The surface this antibody Fv covers on the DUF1902 domain-containing protein from Malaciobacter runs from a helix through a glycine-rich loop, along a strand, and onto a helix near the C terminus. Nothing here is measured: all structures and outcomes are computational predictions.

Target sequence: MIIFEATIKENGIGGWFLELKDTTSQRVENCEDLKEFSETIEKMGLDYGGHVDEVKWIVDENVPQKHIVEVKEQMAKIQKELFNDSND

Starting Fv: VH: EVQLVQSGAEVKKPGASVKVSCKASGYISALQYIHWVRQAPGQGLEWIGGINPKSGRAVYRRKFQGRVTMTADTSTSTVYMELSSLRSEDTAVYYCARNFLIPYFDVWGQGTLVTVSS VL: DVQVTQSPSSLSASVGDRVTITCRSSQSLQNKNVMFRFSWYLHKPGKAPQLLIYEVDSRASGVPDRFSGSGSGTDFTLTISSLQPEDFATYYCMQFYDGTFTFGQGTKVEIK

The predicted pose of the binder on its target:
Amino acid sequence: MIIFEATIKENGIGGWFLELKDTTSQRVENCEDLKEFSETIEKMGLDYGGHVDEVKWIVDENVPQKHIVEVKEQMAKIQKELFNDSND
Amino acid sequence: EVQLVQSGAEVKKPGASVKVSCKASGYISALQYIHWVRQAPGQGLEWIGGINPKSGRAVYRRKFQGRVTMTADTSTSTVYMELSSLRSEDTAVYYCARNFLIPYFDVWGQGTLVTVSS
Amino acid sequence: DVQVTQSPSSLSASVGDRVTITCRSSQSLQNKNVMFRFSWYLHKPGKAPQLLIYEVDSRASGVPDRFSGSGSGTDFTLTISSLQPEDFATYYCMQFYDGTFTFGQGTKVEIK
């Protein structure tokens, strides 16, 4: 069972980033936004023939609600962008 | 715009099998899962299982293990759910639904009525 | 397995009423560090289910702001602040835990 962990973390300068961890290999990648995250997780999934069984989302200690909201908003946006008609 | 389009209604006898299709428009991703959810008459929604269409790996709710098989054809962007050893209690509307990245169902198929009668 | 109990099973209300629907998980969700475990759906006769709320309190695209979600631990609530004629439907909560999805039994909302 291939499980990746995505942890929302404070970046120390008033923003946030996503720590993406492959729980099998222990490989870790840091992503500044959801676009980079989506690209990185697809690339990491290639280690397993292009499949991932679960992405577990975790909120690091002391992450303000404002940042959690921002992450949720970017998730909704990236879903629409990835699955929209590509004739633009 | 993402859409899920399902095959048409089926009428089956007890003991038979049914295979329902769900065609997804657009991109196939390792982070995309297609799930099957049913609603029997007078009942609520019941999750059956899900499949990663890119890898072909499926997870089934324990109640259906051994009777359900989910498969995917990436060349046609179509997933299938086959339910065997049908009983009258399997009469329901069967929906496919998608999650991408996050485990909630944002896109649903139109539903497929499966009627099991003698 | 985790069970999700939804109440009430049905209700009748007038246009403009505030409506509250609750779900309770049989397992305490005390790990507040894990996200995306709870969502709400609307299901109208003859139509596919529709996502209303994800991650407890986030409205899906196009969902009016009269719909709100809240909750923590074992107890989760969907609120419709001012019921409209188009809101008659059956509402379901859904929990994701340990790789499995569990729906509440549903709440049928009827407009007087």

Numbering is sequential along each chain, with binder residues marked heavy or light. At the start, heavy CDR1 and CDR2 meet the target around I41, E42 and G50 to D53. Heavy CDR3 reaches target W57 and the helix from M75 to F83, while the light chain gathers around target W57 and K72. Each round mutates the best design so far, called the reference.

## Round 1: heavy L31Y and R57Y

The model's output for heavy L31Y with heavy R57Y is impaired binding. In the reference, heavy L31 rests against target I41, and heavy R57 lies on target H51 and forms a salt bridge with target D53. The variant cannot be placed reliably, so added bulk and lost charge are only plausible causes.

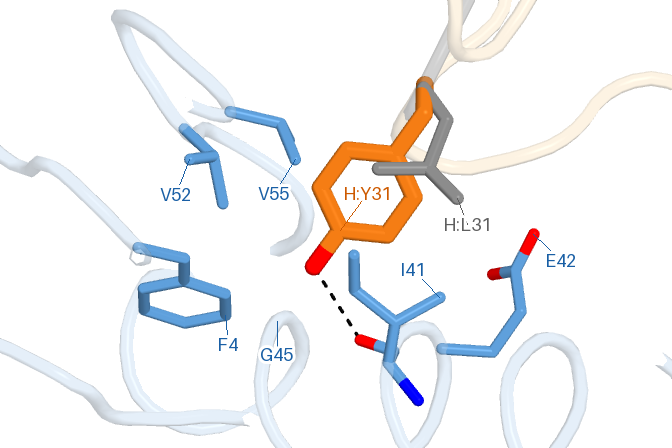
Heavy L31Y near target I41, V52 and V55, with the old side chain gray, the new one orange and target residues blue. Each close-up shows one of several predicted models, with close polar atoms joined by dashes; the text follows the consensus of the predictions, so the two can differ.

## Round 2: heavy L31T and I102T

With heavy L31T and heavy I102T, the predicted interaction benefits greatly. Heavy T31 keeps target I41 and adds target V52 and V55, while heavy T102 preserves the packing against target W57 and M75. Backbone hydrogen bonds appear from heavy A30 to target V52 and from heavy L101 to target W57, although heavy D106 and light E55 lose hydrogen bonds. Smaller side chains may let the loops settle closer. Both mutations enter the reference.

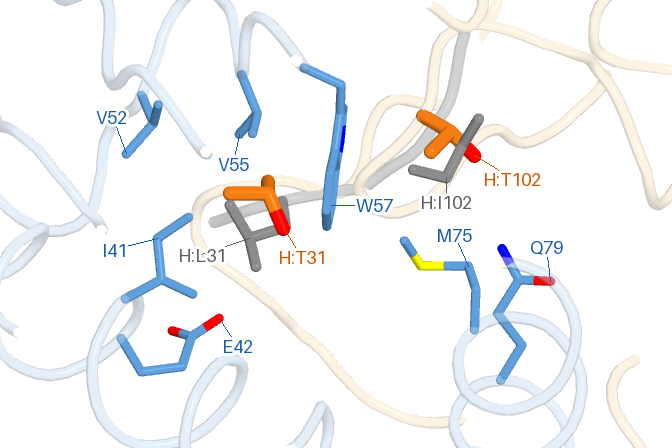
Heavy L31T and I102T with target I41, V52, V55, W57 and M75.

## Round 3: heavy F100R, light V34W

The variant carrying heavy F100R and light V34W is predicted to bind far worse. Heavy F100 lies against target Q79, L82 and F83, a largely nonpolar patch that probably suits a charge poorly. Light V34 only grazes target K56 and W57, and tryptophan might crowd them. No dependable complex emerges to test either idea.

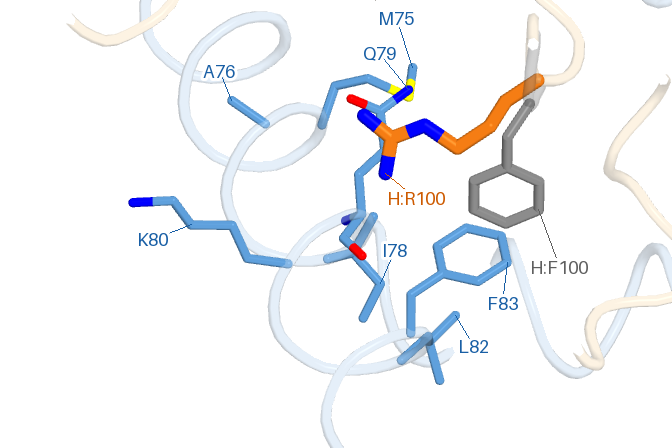
Heavy F100R, overlaid on the reference pose, beside target Q79, L82 and F83.

## Round 4: heavy L101F and T102G

Put simply, heavy L101F and heavy T102G are expected to make the Fv stick much less tightly. In the reference, heavy L101 touches target I41 and has a backbone hydrogen bond to target W57, while heavy T102 covers target W57 and M75. The variant's placement is uncertain, but a bulky ring beside a flexible glycine could unsettle this loop.

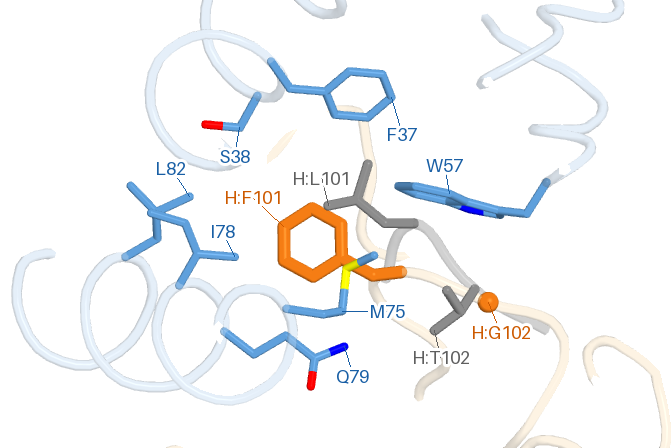
Heavy L101F and T102G, overlaid on the reference pose, near target F37, W57 and M75.

## Round 5: light F36N and D57Y

With light F36N and light D57Y, the modelled variant binds much less strongly than the reference. These mutations remove an aromatic ring that meets target W57 and the carboxylate paired with target K72. Either loss could matter, and the model settles on no clear binding mode.

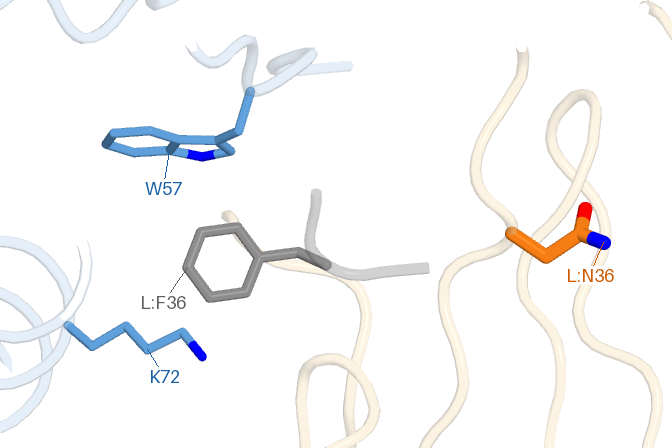
Light F36N, overlaid on the reference pose, with target W57 and K72.

## Round 6: heavy K54N and D106S

For heavy K54N with heavy D106S, the predicted effect is much weaker binding. Heavy K54 forms a salt bridge with target E42 and lies over target G50, whereas heavy D106 hardly reaches target Q79. That makes the lysine the more obvious suspect, though the mutations are not separated and the new geometry is unreliable.

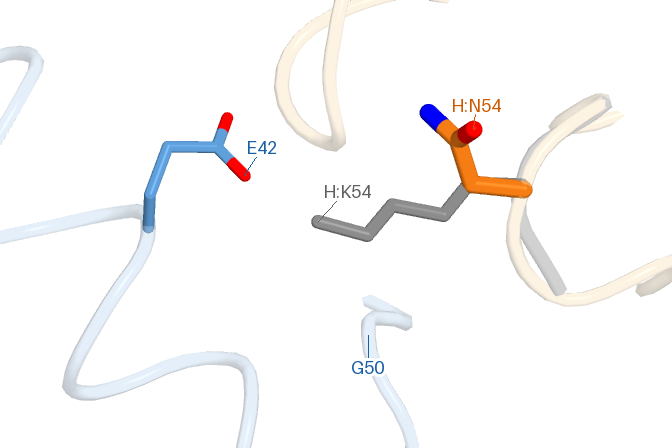
Heavy K54N, overlaid on the reference pose, with target E42 and G50.

## Round 7: heavy F100Y, light F96L

For heavy F100Y with light F96L, the model reports impaired binding. Heavy Y100 retains the contacts with target Q79, L82 and F83, but light L96 loses the phenylalanine's contact with target E54. The cost may come from leucine's shorter reach or from accommodating the tyrosine hydroxyl.

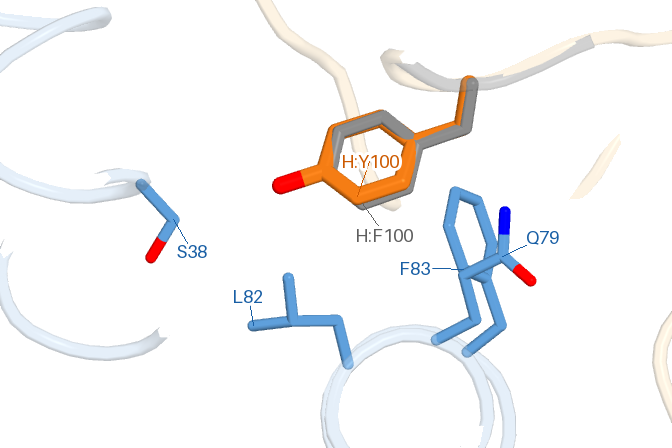
Heavy F100Y with target S38, Q79, L82 and F83.

## Round 8: heavy Y27V and A30R

The predicted interaction suffers badly with heavy Y27V and heavy A30R. In the reference, heavy Y27 leans on target L82 and F83, and heavy A30 sits against target G50 with backbone hydrogen bonds to target E42 and V52. Arginine may not fit there, and valine may fall short of the helix, but the variant gives no trustworthy structure.

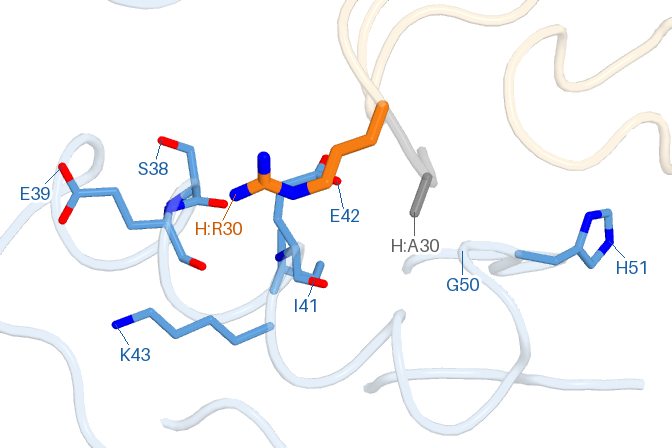
Heavy A30R, overlaid on the reference pose, near target E42, G50 and H51.

## Round 9: heavy A30V, light N33R

The variant with heavy A30V and light N33R is predicted to bind better. Heavy V30 keeps alanine's backbone hydrogen bonds and extends its packing from target G50 to target E42, G45, H51 and V52, apparently filling a shallow hollow. Light R33 retains the backbone pairing with target V59 and adds a salt bridge to target E61. Either could contribute, and both are carried forward.

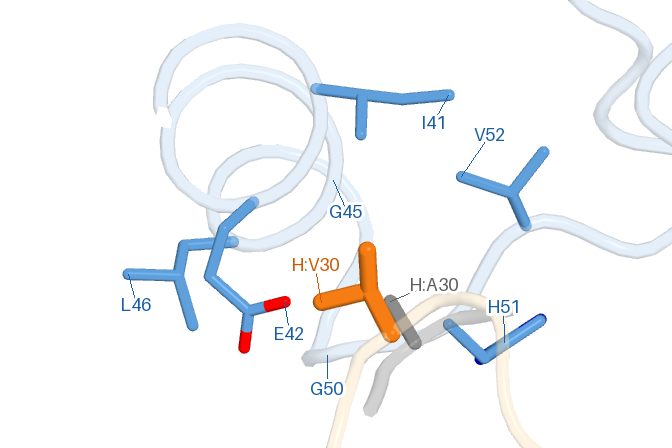
Heavy A30V among target E42, G45, G50, H51 and V52.

## Round 10: heavy S55H, light S61Q

Heavy S55H and light S61Q make the Fv stick far less tightly in the model. Locally, heavy H55 stays against target G50 and H51, moving its hydrogen bond to the glycine backbone, and light Q61 gains a hydrogen bond to target K80. However, heavy V30 loses target G45, H51 and its backbone pairing with target V52. The larger histidine may be prying the neighbouring loop away.

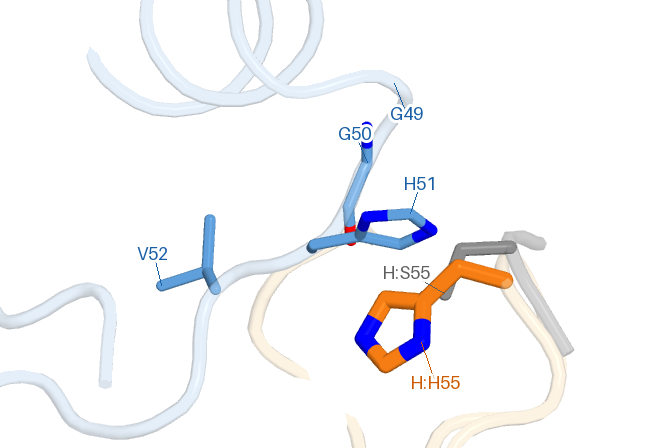
Heavy S55H beside target G49, G50, H51 and V52.

## Round 11: heavy V30I and L101F

With heavy V30I and heavy L101F, computed binding falls well below that of the reference. Heavy F101 reaches further than leucine, touching target L34, F37 and S38. Yet heavy I30 and heavy N52 lose target H51, heavy T31 loses target V52, and heavy K54 loses target G50. The added bulk seems to spoil the fit around the target loop.

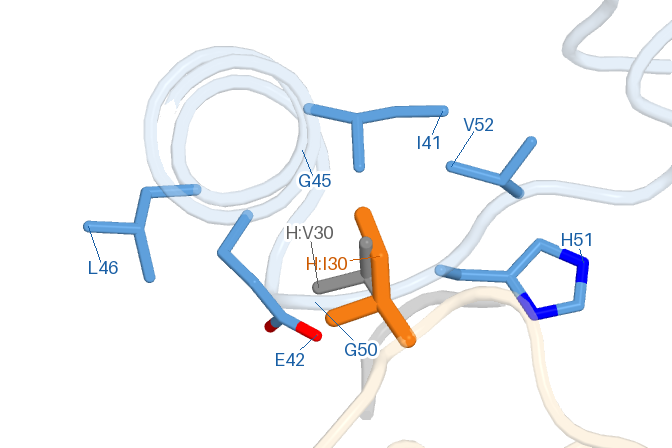
Heavy V30I with target E42, G45, G50, H51 and V52.

## Round 12: heavy V30I, light R33N

Heavy V30I with light R33N is predicted to make binding much weaker. Heavy I30 reaches target I41 but gives up target G45, H51 and the backbone pairing with target V52. Light N33 keeps its bond to target V59 but loses the salt bridge to target E61. Both isoleucine variants fare poorly, suggesting a size limit at heavy position 30, although neither isolates it.

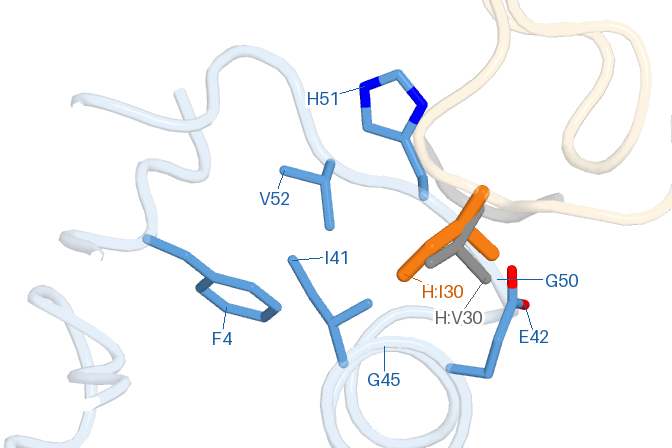
Heavy V30I with target I41, E42, G50 and V52.

## Round 13: heavy Q32L, light V56T

The model's output for heavy Q32L with light V56T is greatly improved binding. Neither position holds a stable target contact before or after, so the contacts do not explain it, though an indirect effect on loop shape is possible. Heavy T31 even loses target V52, and light R33 exchanges its salt bridge with target E61 for one with target D60. Both mutations join the reference.

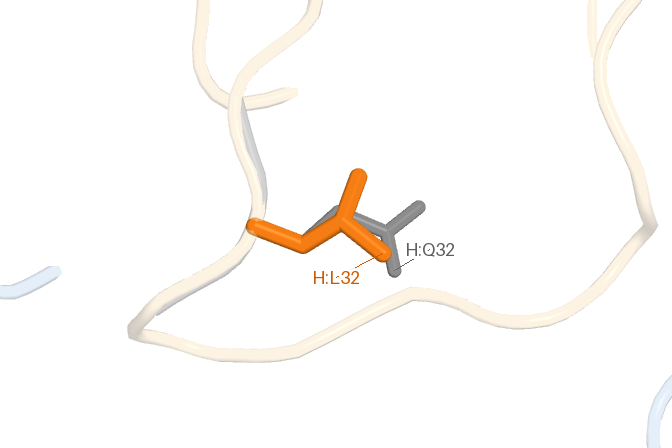
Heavy Q32L, with no target residue near enough to draw.

## Round 14: heavy S55G and F100P

With heavy S55G and heavy F100P, the modelled interaction suffers. Heavy G55 only brushes target H51, losing serine's hydrogen bond, and heavy P100 loses target L82 and the backbone hydrogen bond to target Q79. The Fv shifts, breaking the bonds from heavy S29 and V30 to target E42. Glycine and proline both alter backbone preferences, so either could drive the move.

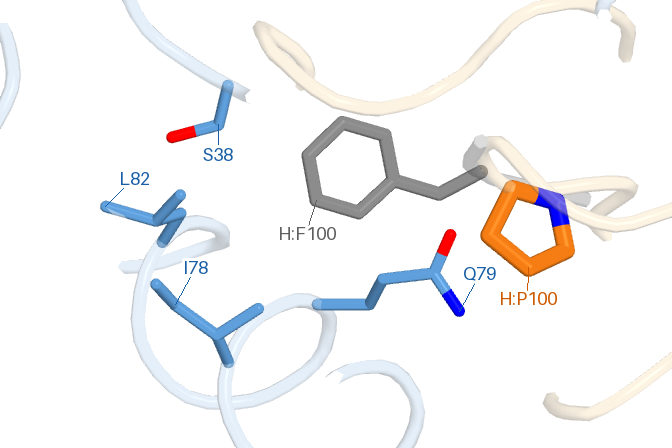
Heavy F100P with target S38, I78, Q79 and L82.

## Round 15: heavy Y27N, light R33W

The variant with heavy Y27N and light R33W is expected to bind far worse. Heavy N27 still touches target L82. Light W33 rests on target I58, giving up arginine's hydrogen bonds to target V59 and salt bridge to target D60, and light M35 loses its backbone pairing with target W57. A new salt bridge from light R37 to target E54 apparently cannot offset this disruption along the strand.

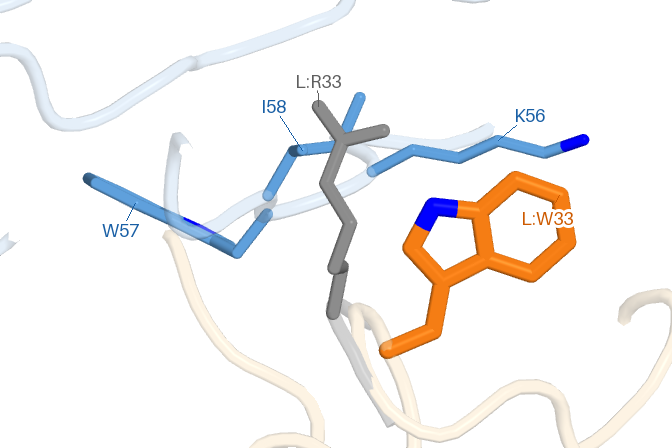
Light R33W near target K56, W57 and I58, with the reference overlaid on the new pose.

## Round 16: heavy Y33R and R98S

In short, heavy Y33R and heavy R98S are predicted to loosen the Fv's grip considerably. Heavy Y33 lies against target V52 and hydrogen bonds to its backbone, whereas arginine merely skims that loop. Heavy S98 loses the contact with target F83. Both losses plausibly count, despite new hydrogen bonds from heavy Y27 and N52.

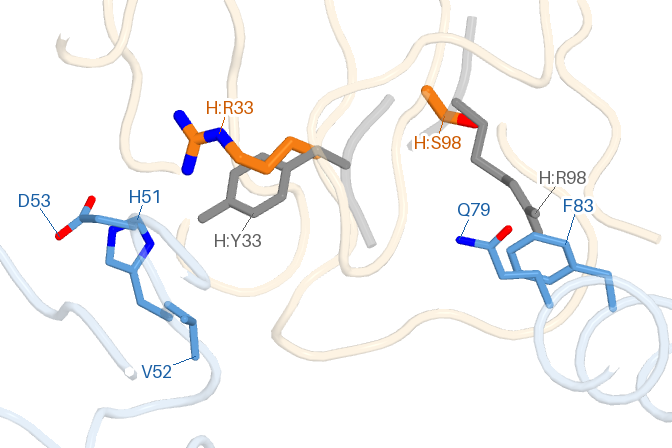
Heavy Y33R and R98S with target H51, V52, D53, Q79 and F83.

## Round 17: heavy V30T, light R33N

With heavy V30T and light R33N, the expected result is weaker binding. Heavy T30 adds a hydrogen bond to target E42 but loses packing against target H51 and V52. Light N33 gives up the salt bridge to target D60, and heavy R57 loses its own to target D53. Threonine is close to valine in size, so its polarity, the missing arginine or both may be responsible.

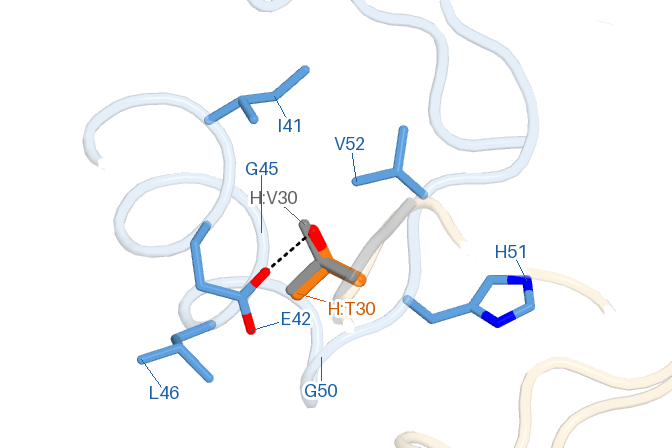
Heavy V30T among target E42, G45, G50, H51 and V52.

## The resulting design

The best design is the round 13 variant, predicted to bind far better than the start. It carries heavy A30V, L31T, Q32L and I102T, plus light N33R and V56T.

Final Fv: VH: EVQLVQSGAEVKKPGASVKVSCKASGYISVTLYIHWVRQAPGQGLEWIGGINPKSGRAVYRRKFQGRVTMTADTSTSTVYMELSSLRSEDTAVYYCARNFLTPYFDVWGQGTLVTVSS VL: DVQVTQSPSSLSASVGDRVTITCRSSQSLQNKRVMFRFSWYLHKPGKAPQLLIYETDSRASGVPDRFSGSGSGTDFTLTISSLQPEDFATYYCMQFYDGTFTFGQGTKVEIK

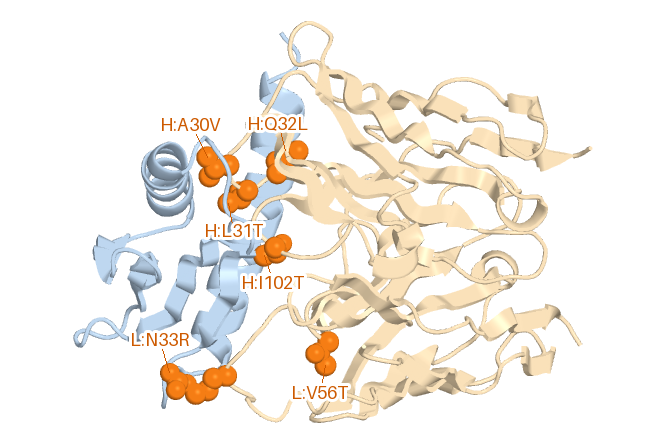
The whole final complex, with the target pale blue, the binder pale orange and side chains that differ from the start as orange spheres.

Since mutations come in pairs, preferences at single positions remain inferences. Around target E42 and the G50 to D53 loop, the predictions favor compact side chains: valine at heavy 30, threonine at heavy 31 and serine at heavy 55. Heavy Y33 holds the loop backbone, while positive charges at heavy 54 and 57 meet target E42 and D53.

Over target W57 and the late helix, they favor phenylalanine at heavy 100 and light 36, leucine at heavy 101, threonine at heavy 102, and an acid at light 57 facing target K72. Along the strand, they favor backbone pairing by light R33 and M35, with the arginine near target D60 and E61, and the ring of light F96 against target E54. Heavy L32 and light T56 are favored together despite lacking steady contacts.

The predictions argue against anything bulkier than heavy V30, S55 and L101 at those positions, against arginine or proline at heavy 100, and against removing the charged partners. Above all, they disfavor side-chain contacts gained at the expense of backbone pairing with target V52, W57 and V59.